Engineer: The site includes an arginine at the very end of the target's chain, beside loops bearing acidic and hydrophobic side chains. The target is a bifunctional nuclease family protein from the Terrabacteria group, possibly a single domain of it.

Its sequence is: MISSVKSNIFEVTGESVLMLYGSHLTGAPTSTLLVLSETPLGDAALEALEKSAVSLEFGTAPLAQVVVETAEGKLGAEDVRTIVEGLDPVALVACDAFAAEALSAAYRTPVTLDADNRLMGRTAAIFQDFEGMMNTPADKQRAWALLKKLR

The starting 72-residue minibinder is: MKYLDEFEEEILEELPEMKKEKARYYFKEARDRVEKEGKKDVSKEEARELAREALEKLGSQYLEYFEPLLNR

Co-folded model of the target and the binder:
Amino acid sequence: MISSVKSNIFEVTGESVLMLYGSHLTGAPTSTLLVLSETPLGDAALEALEKSAVSLEFGTAPLAQVVVETAEGKLGAEDVRTIVEGLDPVALVACDAFAAEALSAAYRTPVTLDADNRLMGRTAAIFQDFEGMMNTPADKQRAWALLKKLR
Amino acid sequence: MKYLDEFEEEILEELPEMKKEKARYYFKEARDRVEKEGKKDVSKEEARELAREALEKLGSQYLEYFEPLLNR
Repeated sequence: MISSVKSNIFEVTGESVLMLYGSHLTGAPTSTLLVLSETPLGDAALEALEKSAVSLEFGTAPLAQVVVETAEGKLGAEDVRTIVEGLDPVALVACDAFAAEALSAAYRTPVTLDADNRLMGRTAAIFQDFEGMMNTPADKQRAWALLKKLR
Repeated sequence: MKYLDEFEEEILEELPEMKKEKARYYFKEARDRVEKEGKKDVSKEEARELAREALEKLGSQYLEYFEPLLNR
């Protein structure tokens, strides 16, 4: 079939990323929102992000997670870039300063903590300490206000 | 939105599974913009432009690949 070139142009790199970096990743390559953190997120933070992503209409099961440091090691700047480009989310969340620096290094672009950012055409909500913000209603509301800017 | 729905449906059929939700997201953005303007529908030319915008956000290679479909 002459059109085999058509199927090659749509070759999906997300499956390769999952095989290569699986210990750092949870969620499906179909996810629209990618969330980065130094270490695994606690249940409260994860629930808040999942509910927010659904409320902002990022789809069903919209969230995938990147844990920058695991027992297998720490992701380098090129690793983070490969993961983000391979999964190709519509938007990003960085939950701590460590993940924020990882994104900054990956895209060689300064980032502003506790603010919305743009990283190569994607909107990113970058938090200094998202988990710490889950402790009070006022901080939760501020986190939600920033997440709303992803839309 | 007859034409925009038709474009999306045909495009989704050819996309890899992992790209379908992202495409749906960008086509939804386009519909939301139309609805915010108070419109129920758009012309085929308007739908074509909206679909181009969605495909560009998905990736320029997708826009290039699907351009003939949009121009039918």

How do they meet?

Analyst: Mainly through the binder's second helix, which runs from target Pro29 and Thr30, past Asp88 and Val90, to Glu57 and Arg151. All structures here, and all judgments of whether binding rises, falls or holds, are computed rather than measured. Each trial is compared with the baseline, the best design so far.

Engineer: The first trial is p.Glu17Asn/p.Lys22Asn. Binder Glu17 grazes target Thr30, while Lys22 hydrogen-bonds to the backbone of target Pro29 and Leu87 and rests on Val90. Is it worth synthesizing for tighter binding?

Analyst: No, it is predicted to bind worse, and no reliable pose emerges. Asparagine may be too short to reach those backbone oxygens, though either replacement could be responsible.

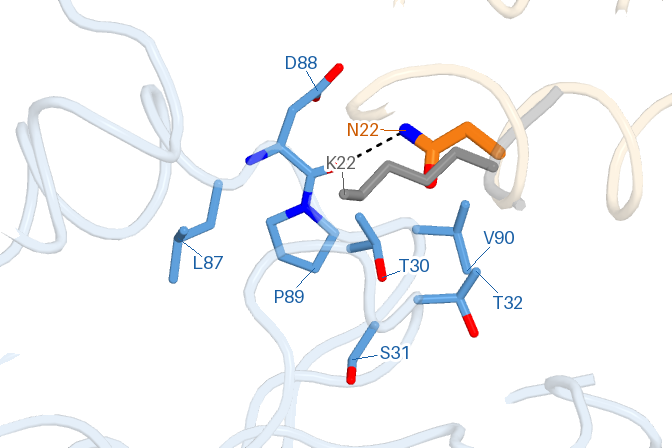
Binder p.Lys22Asn near target Leu87, Asp88 and Val90, with the old side chain gray, the new one orange and target residues blue. Only one of the repeated predictions is pictured each time, with dashes for its possible hydrogen bonds; some don't hold up in repeat predictions, and the text doesn't count them.

Engineer: What's the verdict on p.Pro16Trp/p.Glu21Asn? Binder Pro16 sits in a loop without lasting target contact, and Glu21 brushes target Thr30 and Thr32.

Analyst: Unfavorable: weaker predicted binding, with an uncertain pose. Such faint contacts don't explain it. Perhaps proline's rigidity helps position the second helix.

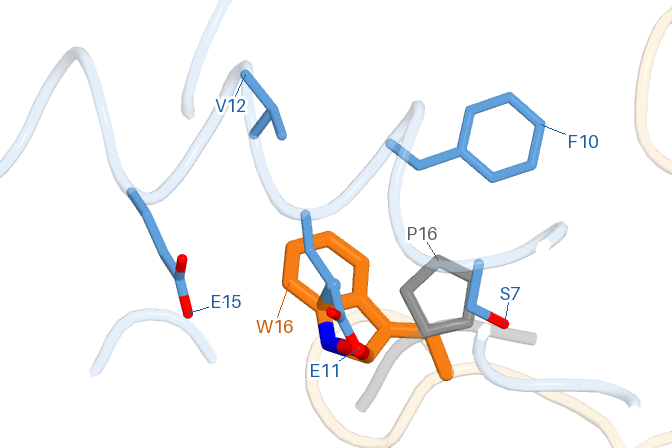
Binder p.Pro16Trp near target Phe10, Glu11 and Val12.

Engineer: Which way does binding move with p.Lys22Arg/p.Leu58Lys? Binder Lys22 holds the target's loop backbone, and Leu58, in the third helix, skims target Asp88.

Analyst: Downward, by prediction, and the binder cannot be placed reliably. Arginine keeps the charge, but its broad tip may not fit where lysine's does. Losing Leu58 could also matter.

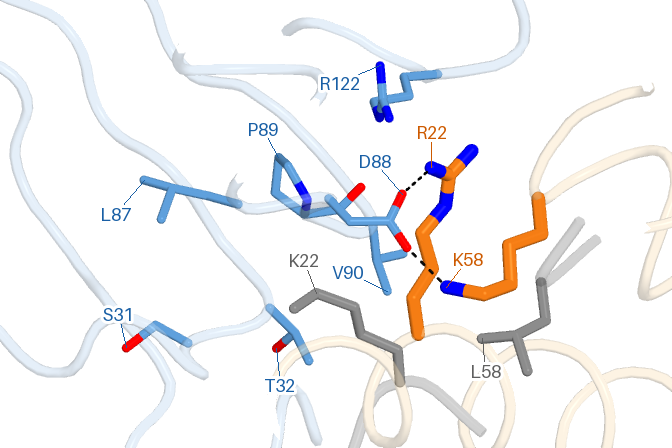
Binder p.Lys22Arg/p.Leu58Lys near target Leu87, Asp88 and Val90.

Engineer: Does p.Glu29Gln/p.Asp32Tyr make a weaker binder? Binder Glu29 has no stable contact, and Asp32 forms a salt bridge with target Arg151.

Analyst: No, a stronger one is predicted, and it becomes the baseline. Tyr32 lies against target Arg151, which Gln29 lightly touches. Binder Lys28 gains a hydrogen bond to the target's Glu57 backbone and no longer sits near Arg151's like charge. An aromatic face plausibly suits arginine's flat, charged group, but the replacements share the credit.

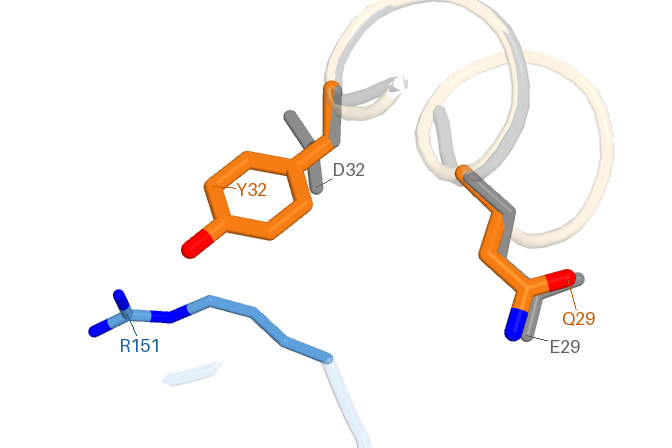
Binder p.Glu29Gln/p.Asp32Tyr beside target Arg151, with the old binder laid onto the new pose.

Engineer: What's the outcome of p.Glu14Asp/p.Glu21Tyr? Binder Glu14, in the first helix, just reaches target Lys6, and Glu21 now grazes target Thr32 and Gly59.

Analyst: A large predicted reduction, without a trustworthy pose. The lost contacts are too light to explain it. Tyrosine might crowd the target's loops, or aspartate might weaken the binder's helix.

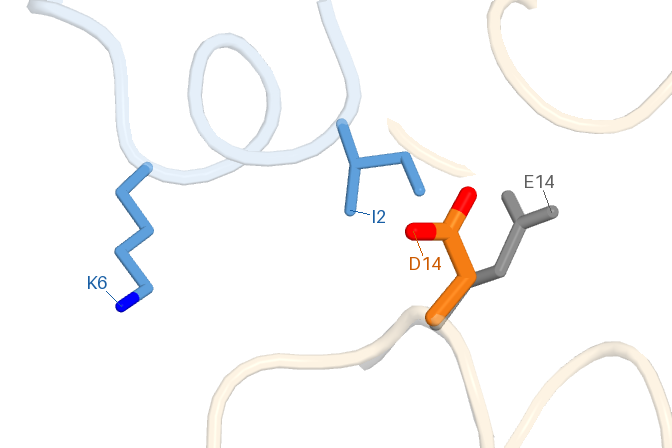
Binder p.Glu14Asp near target Ile2 and Lys6.

Engineer: Is p.Met18Leu/p.Tyr26Leu worth making? In this baseline, binder Met18 leans on target Val12, and Tyr26 on target Val90.

Analyst: No, it is expected to bind far worse, and its placement is unresolved. Both positions stay hydrophobic, so shape may matter: leucine has neither methionine's flexibility nor tyrosine's broad face.

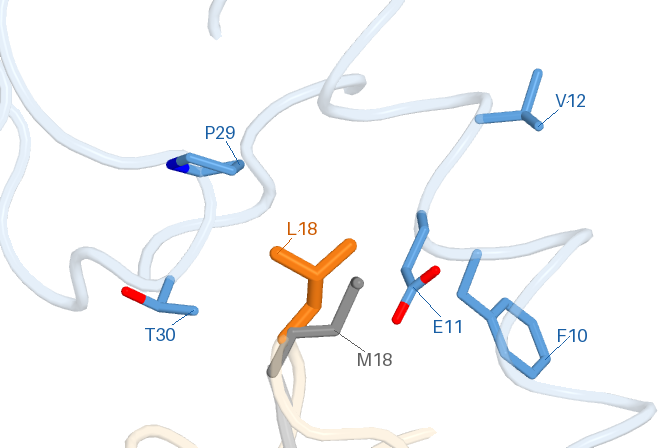
Binder p.Met18Leu near target Val12, Pro29 and Thr30.

Engineer: What's the verdict on p.Tyr26Asp/p.Leu58Ala? Binder Tyr26 covers target Val90, and Leu58 lies at the edge of target Asp88.

Analyst: Strongly unfavorable in the prediction, with no dependable pose. Aspartate would put a charge against a hydrophobic surface, and alanine may loosen the binder's own packing. Both variants lacking the ring at 26 fare badly, though neither isolates it.

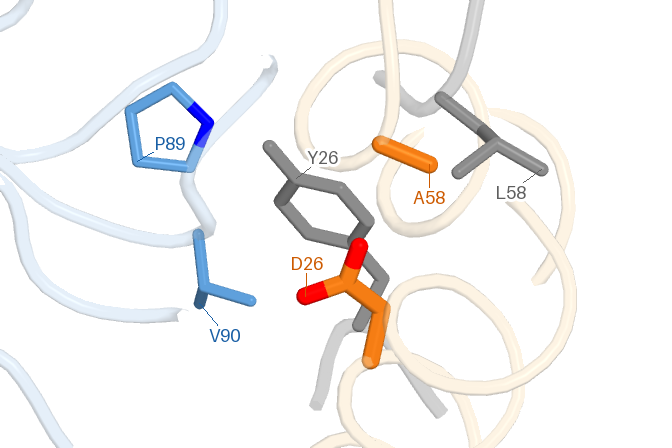
Binder p.Tyr26Asp/p.Leu58Ala near target Pro89 and Val90.

Engineer: Where does binding go with p.Lys19Glu/p.Leu58Arg? Binder Lys19 has a salt bridge to target Asp88, which Leu58 hardly reaches.

Analyst: Nowhere; the prediction stays about flat, so the baseline stands. Glu19 settles against target Phe10, and Arg58 takes over the bridge to Asp88. That acid can apparently be served from either position.

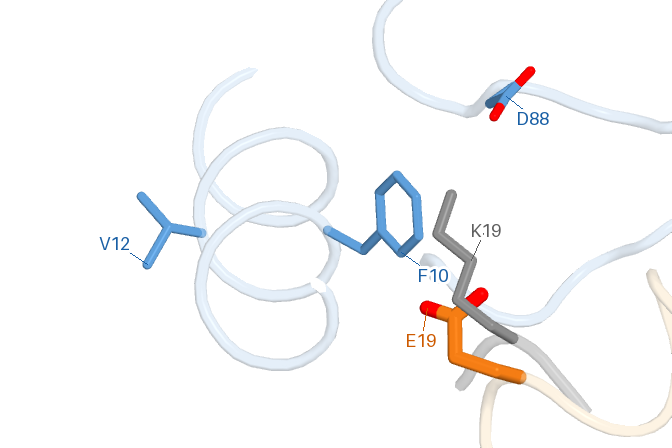
Binder p.Lys19Glu near target Phe10, Val12 and Asp88.

Engineer: Does p.Lys28Ser/p.Tyr65Phe weaken binding? Binder Lys28 meets target Glu57 through packing, a salt bridge and a backbone hydrogen bond. Tyr65, in the fourth helix, rests on target Phe10.

Analyst: No, predicted binding is essentially unchanged, and neither replacement is kept. Ser28 hydrogen-bonds to target Glu57, perhaps compensating for the bridge. Phe65 makes no lasting contact, and binder Lys20 comes near the like charge of target Lys6.

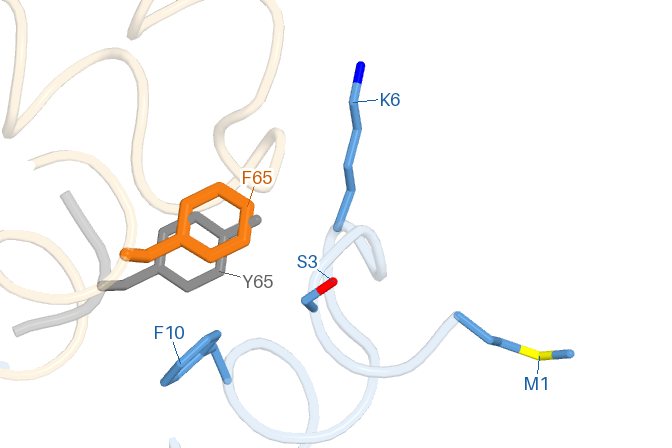
Binder p.Tyr65Phe near target Lys6 and Phe10.

Engineer: What comes of p.Glu21Lys/p.Lys22Arg? Binder Glu21 skims target Thr32 and Gly59. In this baseline, Lys22 bonds to the backbone of target Asp88 as well as Pro29 and Leu87.

Analyst: A large drop in predicted binding, with the pose in doubt. Arginine at 22 again accompanies a loss, suggesting that charge alone is insufficient, although the charge reversal at 21 may contribute.

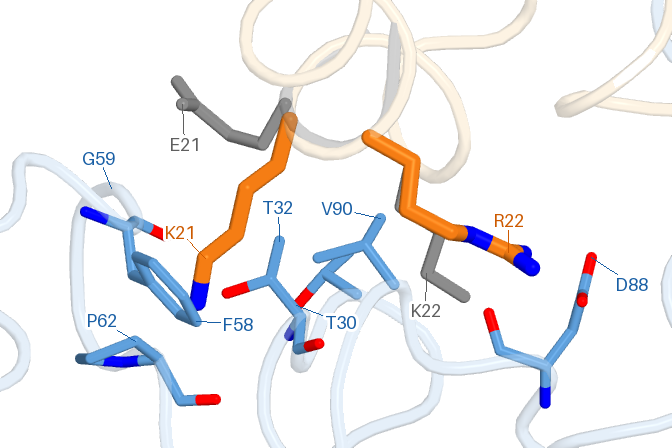
Binder p.Glu21Lys/p.Lys22Arg near target Thr32, Gly59 and Asp88, with the variant laid onto the earlier design's pose.

Engineer: Would p.Lys22Thr/p.Tyr32Asp be worth synthesizing? Binder Lys22 reaches into the target's loops, and Tyr32 lies against target Arg151.

Analyst: No, the prediction is weaker binding and no settled pose. Threonine probably cannot span the distance to the backbone oxygens. Restoring Asp32 also gives up the ring beside the arginine.

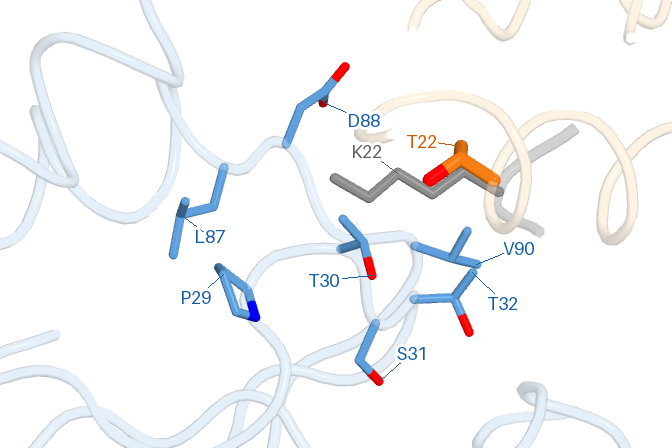
Binder p.Lys22Thr near target Pro29, Leu87 and Asp88.

Engineer: What's the verdict on p.Glu14Gln/p.Lys28Ser? Binder Glu14 brushes target Lys6, and Lys28 pairs with target Glu57.

Analyst: Indifferent: no real predicted change, so the baseline stays. Gln14 has no persistent contact, and Ser28 again hydrogen-bonds to target Glu57. A small polar group seems an adequate partner there.

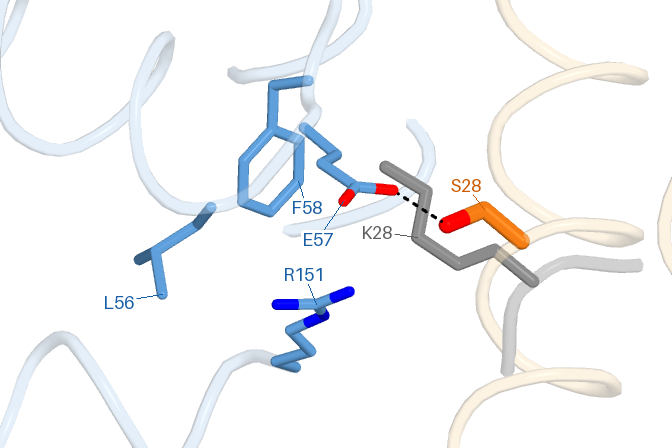
Binder p.Lys28Ser near target Leu56, Glu57 and Arg151.

Engineer: Which direction does p.Tyr62Phe/p.Tyr65Phe take binding? Both binder tyrosines sit in the fourth helix against target Phe10.

Analyst: Neither way; it is modelled as about level and is not adopted. Phe62 keeps the contact, while Phe65 lets go. Both hydroxyls appear dispensable.

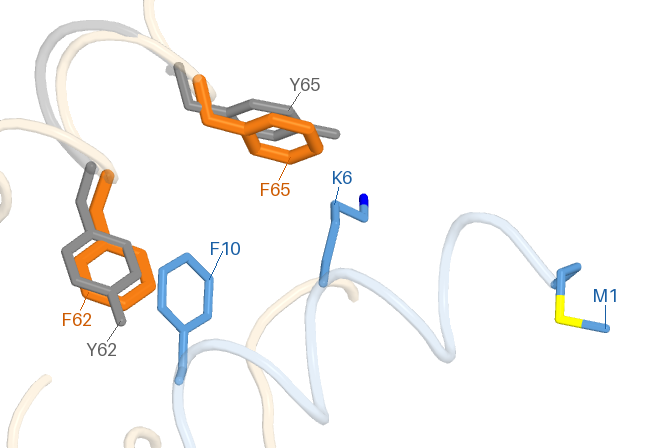
Binder p.Tyr62Phe/p.Tyr65Phe near target Lys6 and Phe10.

Engineer: Is the binder weaker with p.Lys22Leu/p.Tyr62Arg? Binder Lys22 supplies its backbone hydrogen bonds, and Tyr62 touches target Phe10.

Analyst: Yes, much weaker by prediction, with no credible pose. Leucine's side chain cannot donate hydrogen bonds, and arginine replaces a ring at a hydrophobic contact. Either could hurt.

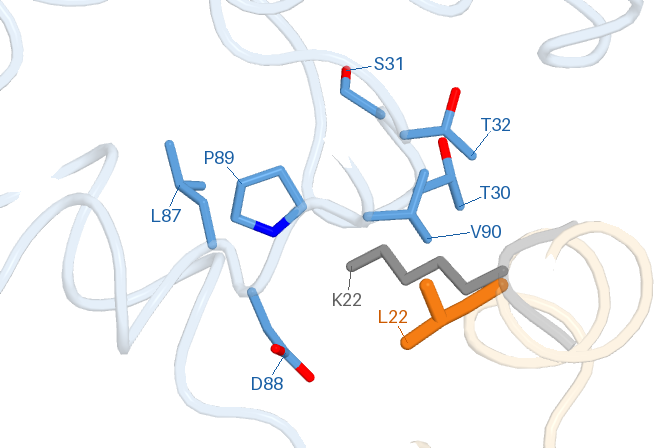
Binder p.Lys22Leu near target Leu87, Asp88 and Val90, with the variant laid onto the earlier design's pose.

Engineer: What's the outcome of p.Lys28Pro/p.Tyr65Arg? Binder Lys28 engages target Glu57, and Tyr65 leans on target Phe10.

Analyst: A steep predicted reduction, and the pose is unreliable. Serine is tolerated at 28, so losing the charge is an unlikely cause. Proline may disrupt the middle of the helix, or Arg65 may be unwelcome near target Lys6.

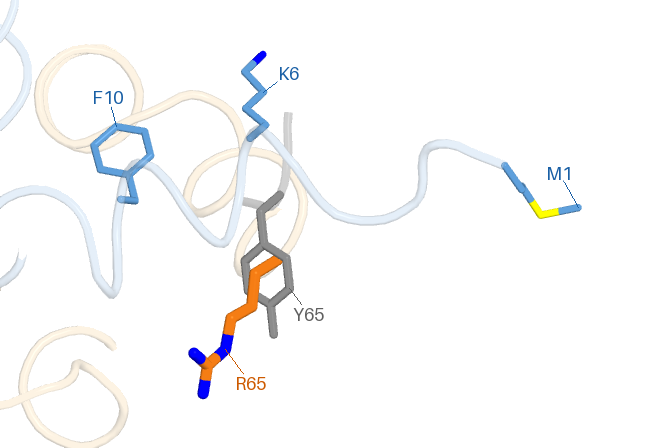
Binder p.Tyr65Arg near target Met1, Lys6 and Phe10.

Engineer: Is p.Lys22Leu/p.Tyr62Glu a candidate for synthesis? The old binder residues contact the target's loop backbone and Phe10, respectively.

Analyst: No, far worse binding is expected, again without a convincing pose. Leu22 fares badly with either charge at 62. That fits a need for the lysine, but both variants also lose the ring at 62.

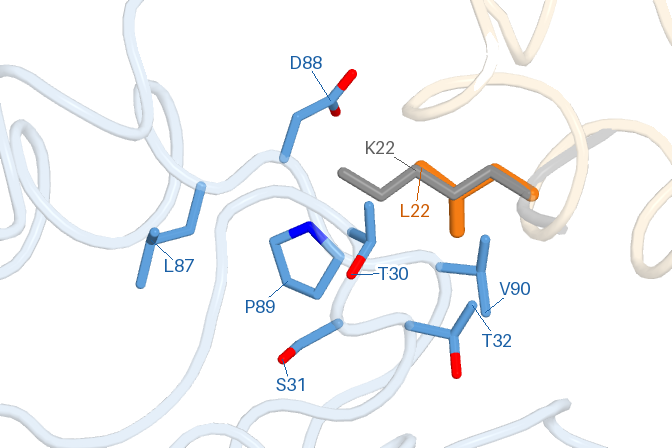
Binder p.Lys22Leu near target Thr30, Leu87 and Asp88, with the variant laid onto the earlier design's pose.

Engineer: What's the verdict on p.Met18Val/p.Tyr62Phe? Binder Met18 rests on target Val12, and Tyr62 on target Phe10.

Analyst: Favorable: stronger predicted binding, making this the baseline. Val18 nestles against target Phe10, Pro29 and Thr30, while Phe62 stays on Phe10. Compact valine may fit this hollow better than methionine or leucine. The earlier level result with Phe62 hints at Val18 as the cause, without isolating it.

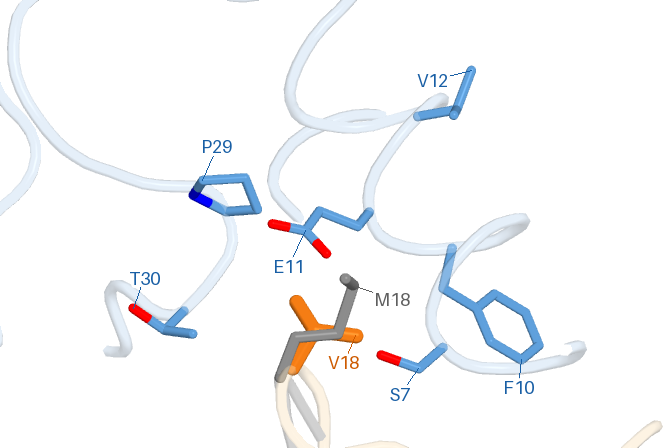
Binder p.Met18Val near target Phe10, Pro29 and Thr30.

Engineer: Which way does binding move with p.Glu21Pro/p.Tyr25Phe? Binder Glu21 grazes target Thr32 and Phe58 through Thr60. Tyr25 sits against target Phe58 and Val90 and hydrogen-bonds to the Leu150 backbone.

Analyst: Upward in the prediction, so both replacements are kept. Pro21 rests on target Thr30, and Phe25 retains the hydrophobic contacts without the hydrogen bond. Binder Lys22 now also presses against target Asp88, while Lys28 hydrogen-bonds to the Leu56 backbone and Tyr32 to Arg151. Proline is often easier to accommodate near a helix's start, and the pair may let this helix seat more closely.

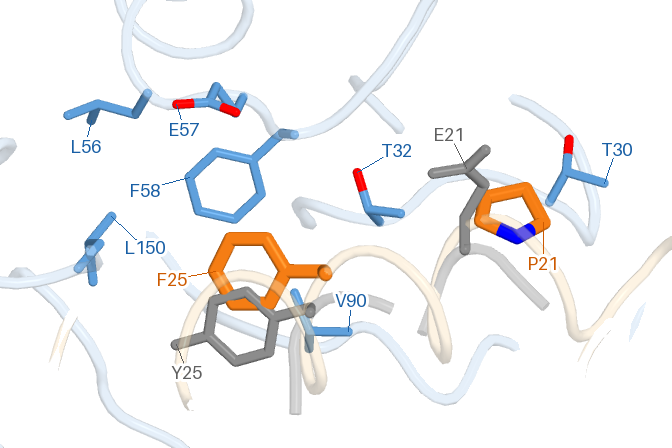
Binder p.Glu21Pro/p.Tyr25Phe near target Thr30, Phe58 and Val90.

Engineer: Which design is best overall?

Analyst: That one, which carries p.Met18Val/p.Glu21Pro/p.Tyr25Phe/p.Glu29Gln/p.Asp32Tyr/p.Tyr62Phe. It is predicted to bind far better than the start, with a confidently modelled interface.

Its sequence is: MKYLDEFEEEILEELPEVKKPKARFYFKQARYRVEKEGKKDVSKEEARELAREALEKLGSQFLEYFEPLLNR

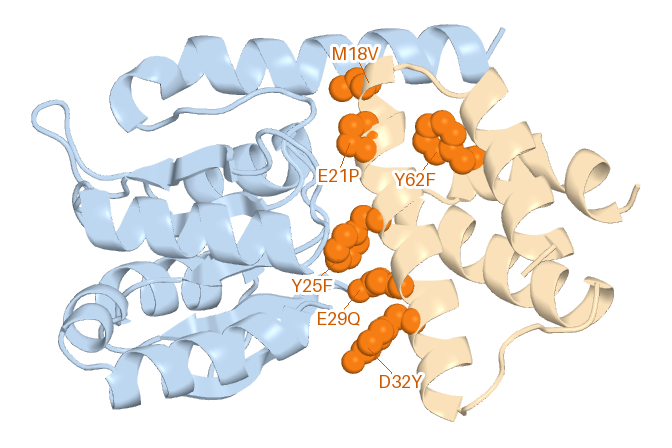
The whole final complex, with the target pale blue, the binder pale orange and side chains that differ from the start as orange spheres.

Engineer: What does this target want from a binder?

Analyst: The predictions favor one helix carrying the interface, with lysine at binder position 22 reaching the backbone of target Pro29, Leu87 and Asp88. Every variant lacking it does worse, though each has a second replacement. Around it, they favor compact valine at 18 and proline at 21 against target Thr30, aromatic rings at 25 and 26 over Val90, and glutamine at 29 with tyrosine at 32 against Arg151.

Target Asp88 accepts a positive partner from binder position 19 or 58, and Glu57 accepts lysine or serine at 28. The predictions argue against proline at 28, tyrosine or lysine at 21, and charges replacing the rings at 26, 62 or 65, with the caution that all these come from paired replacements.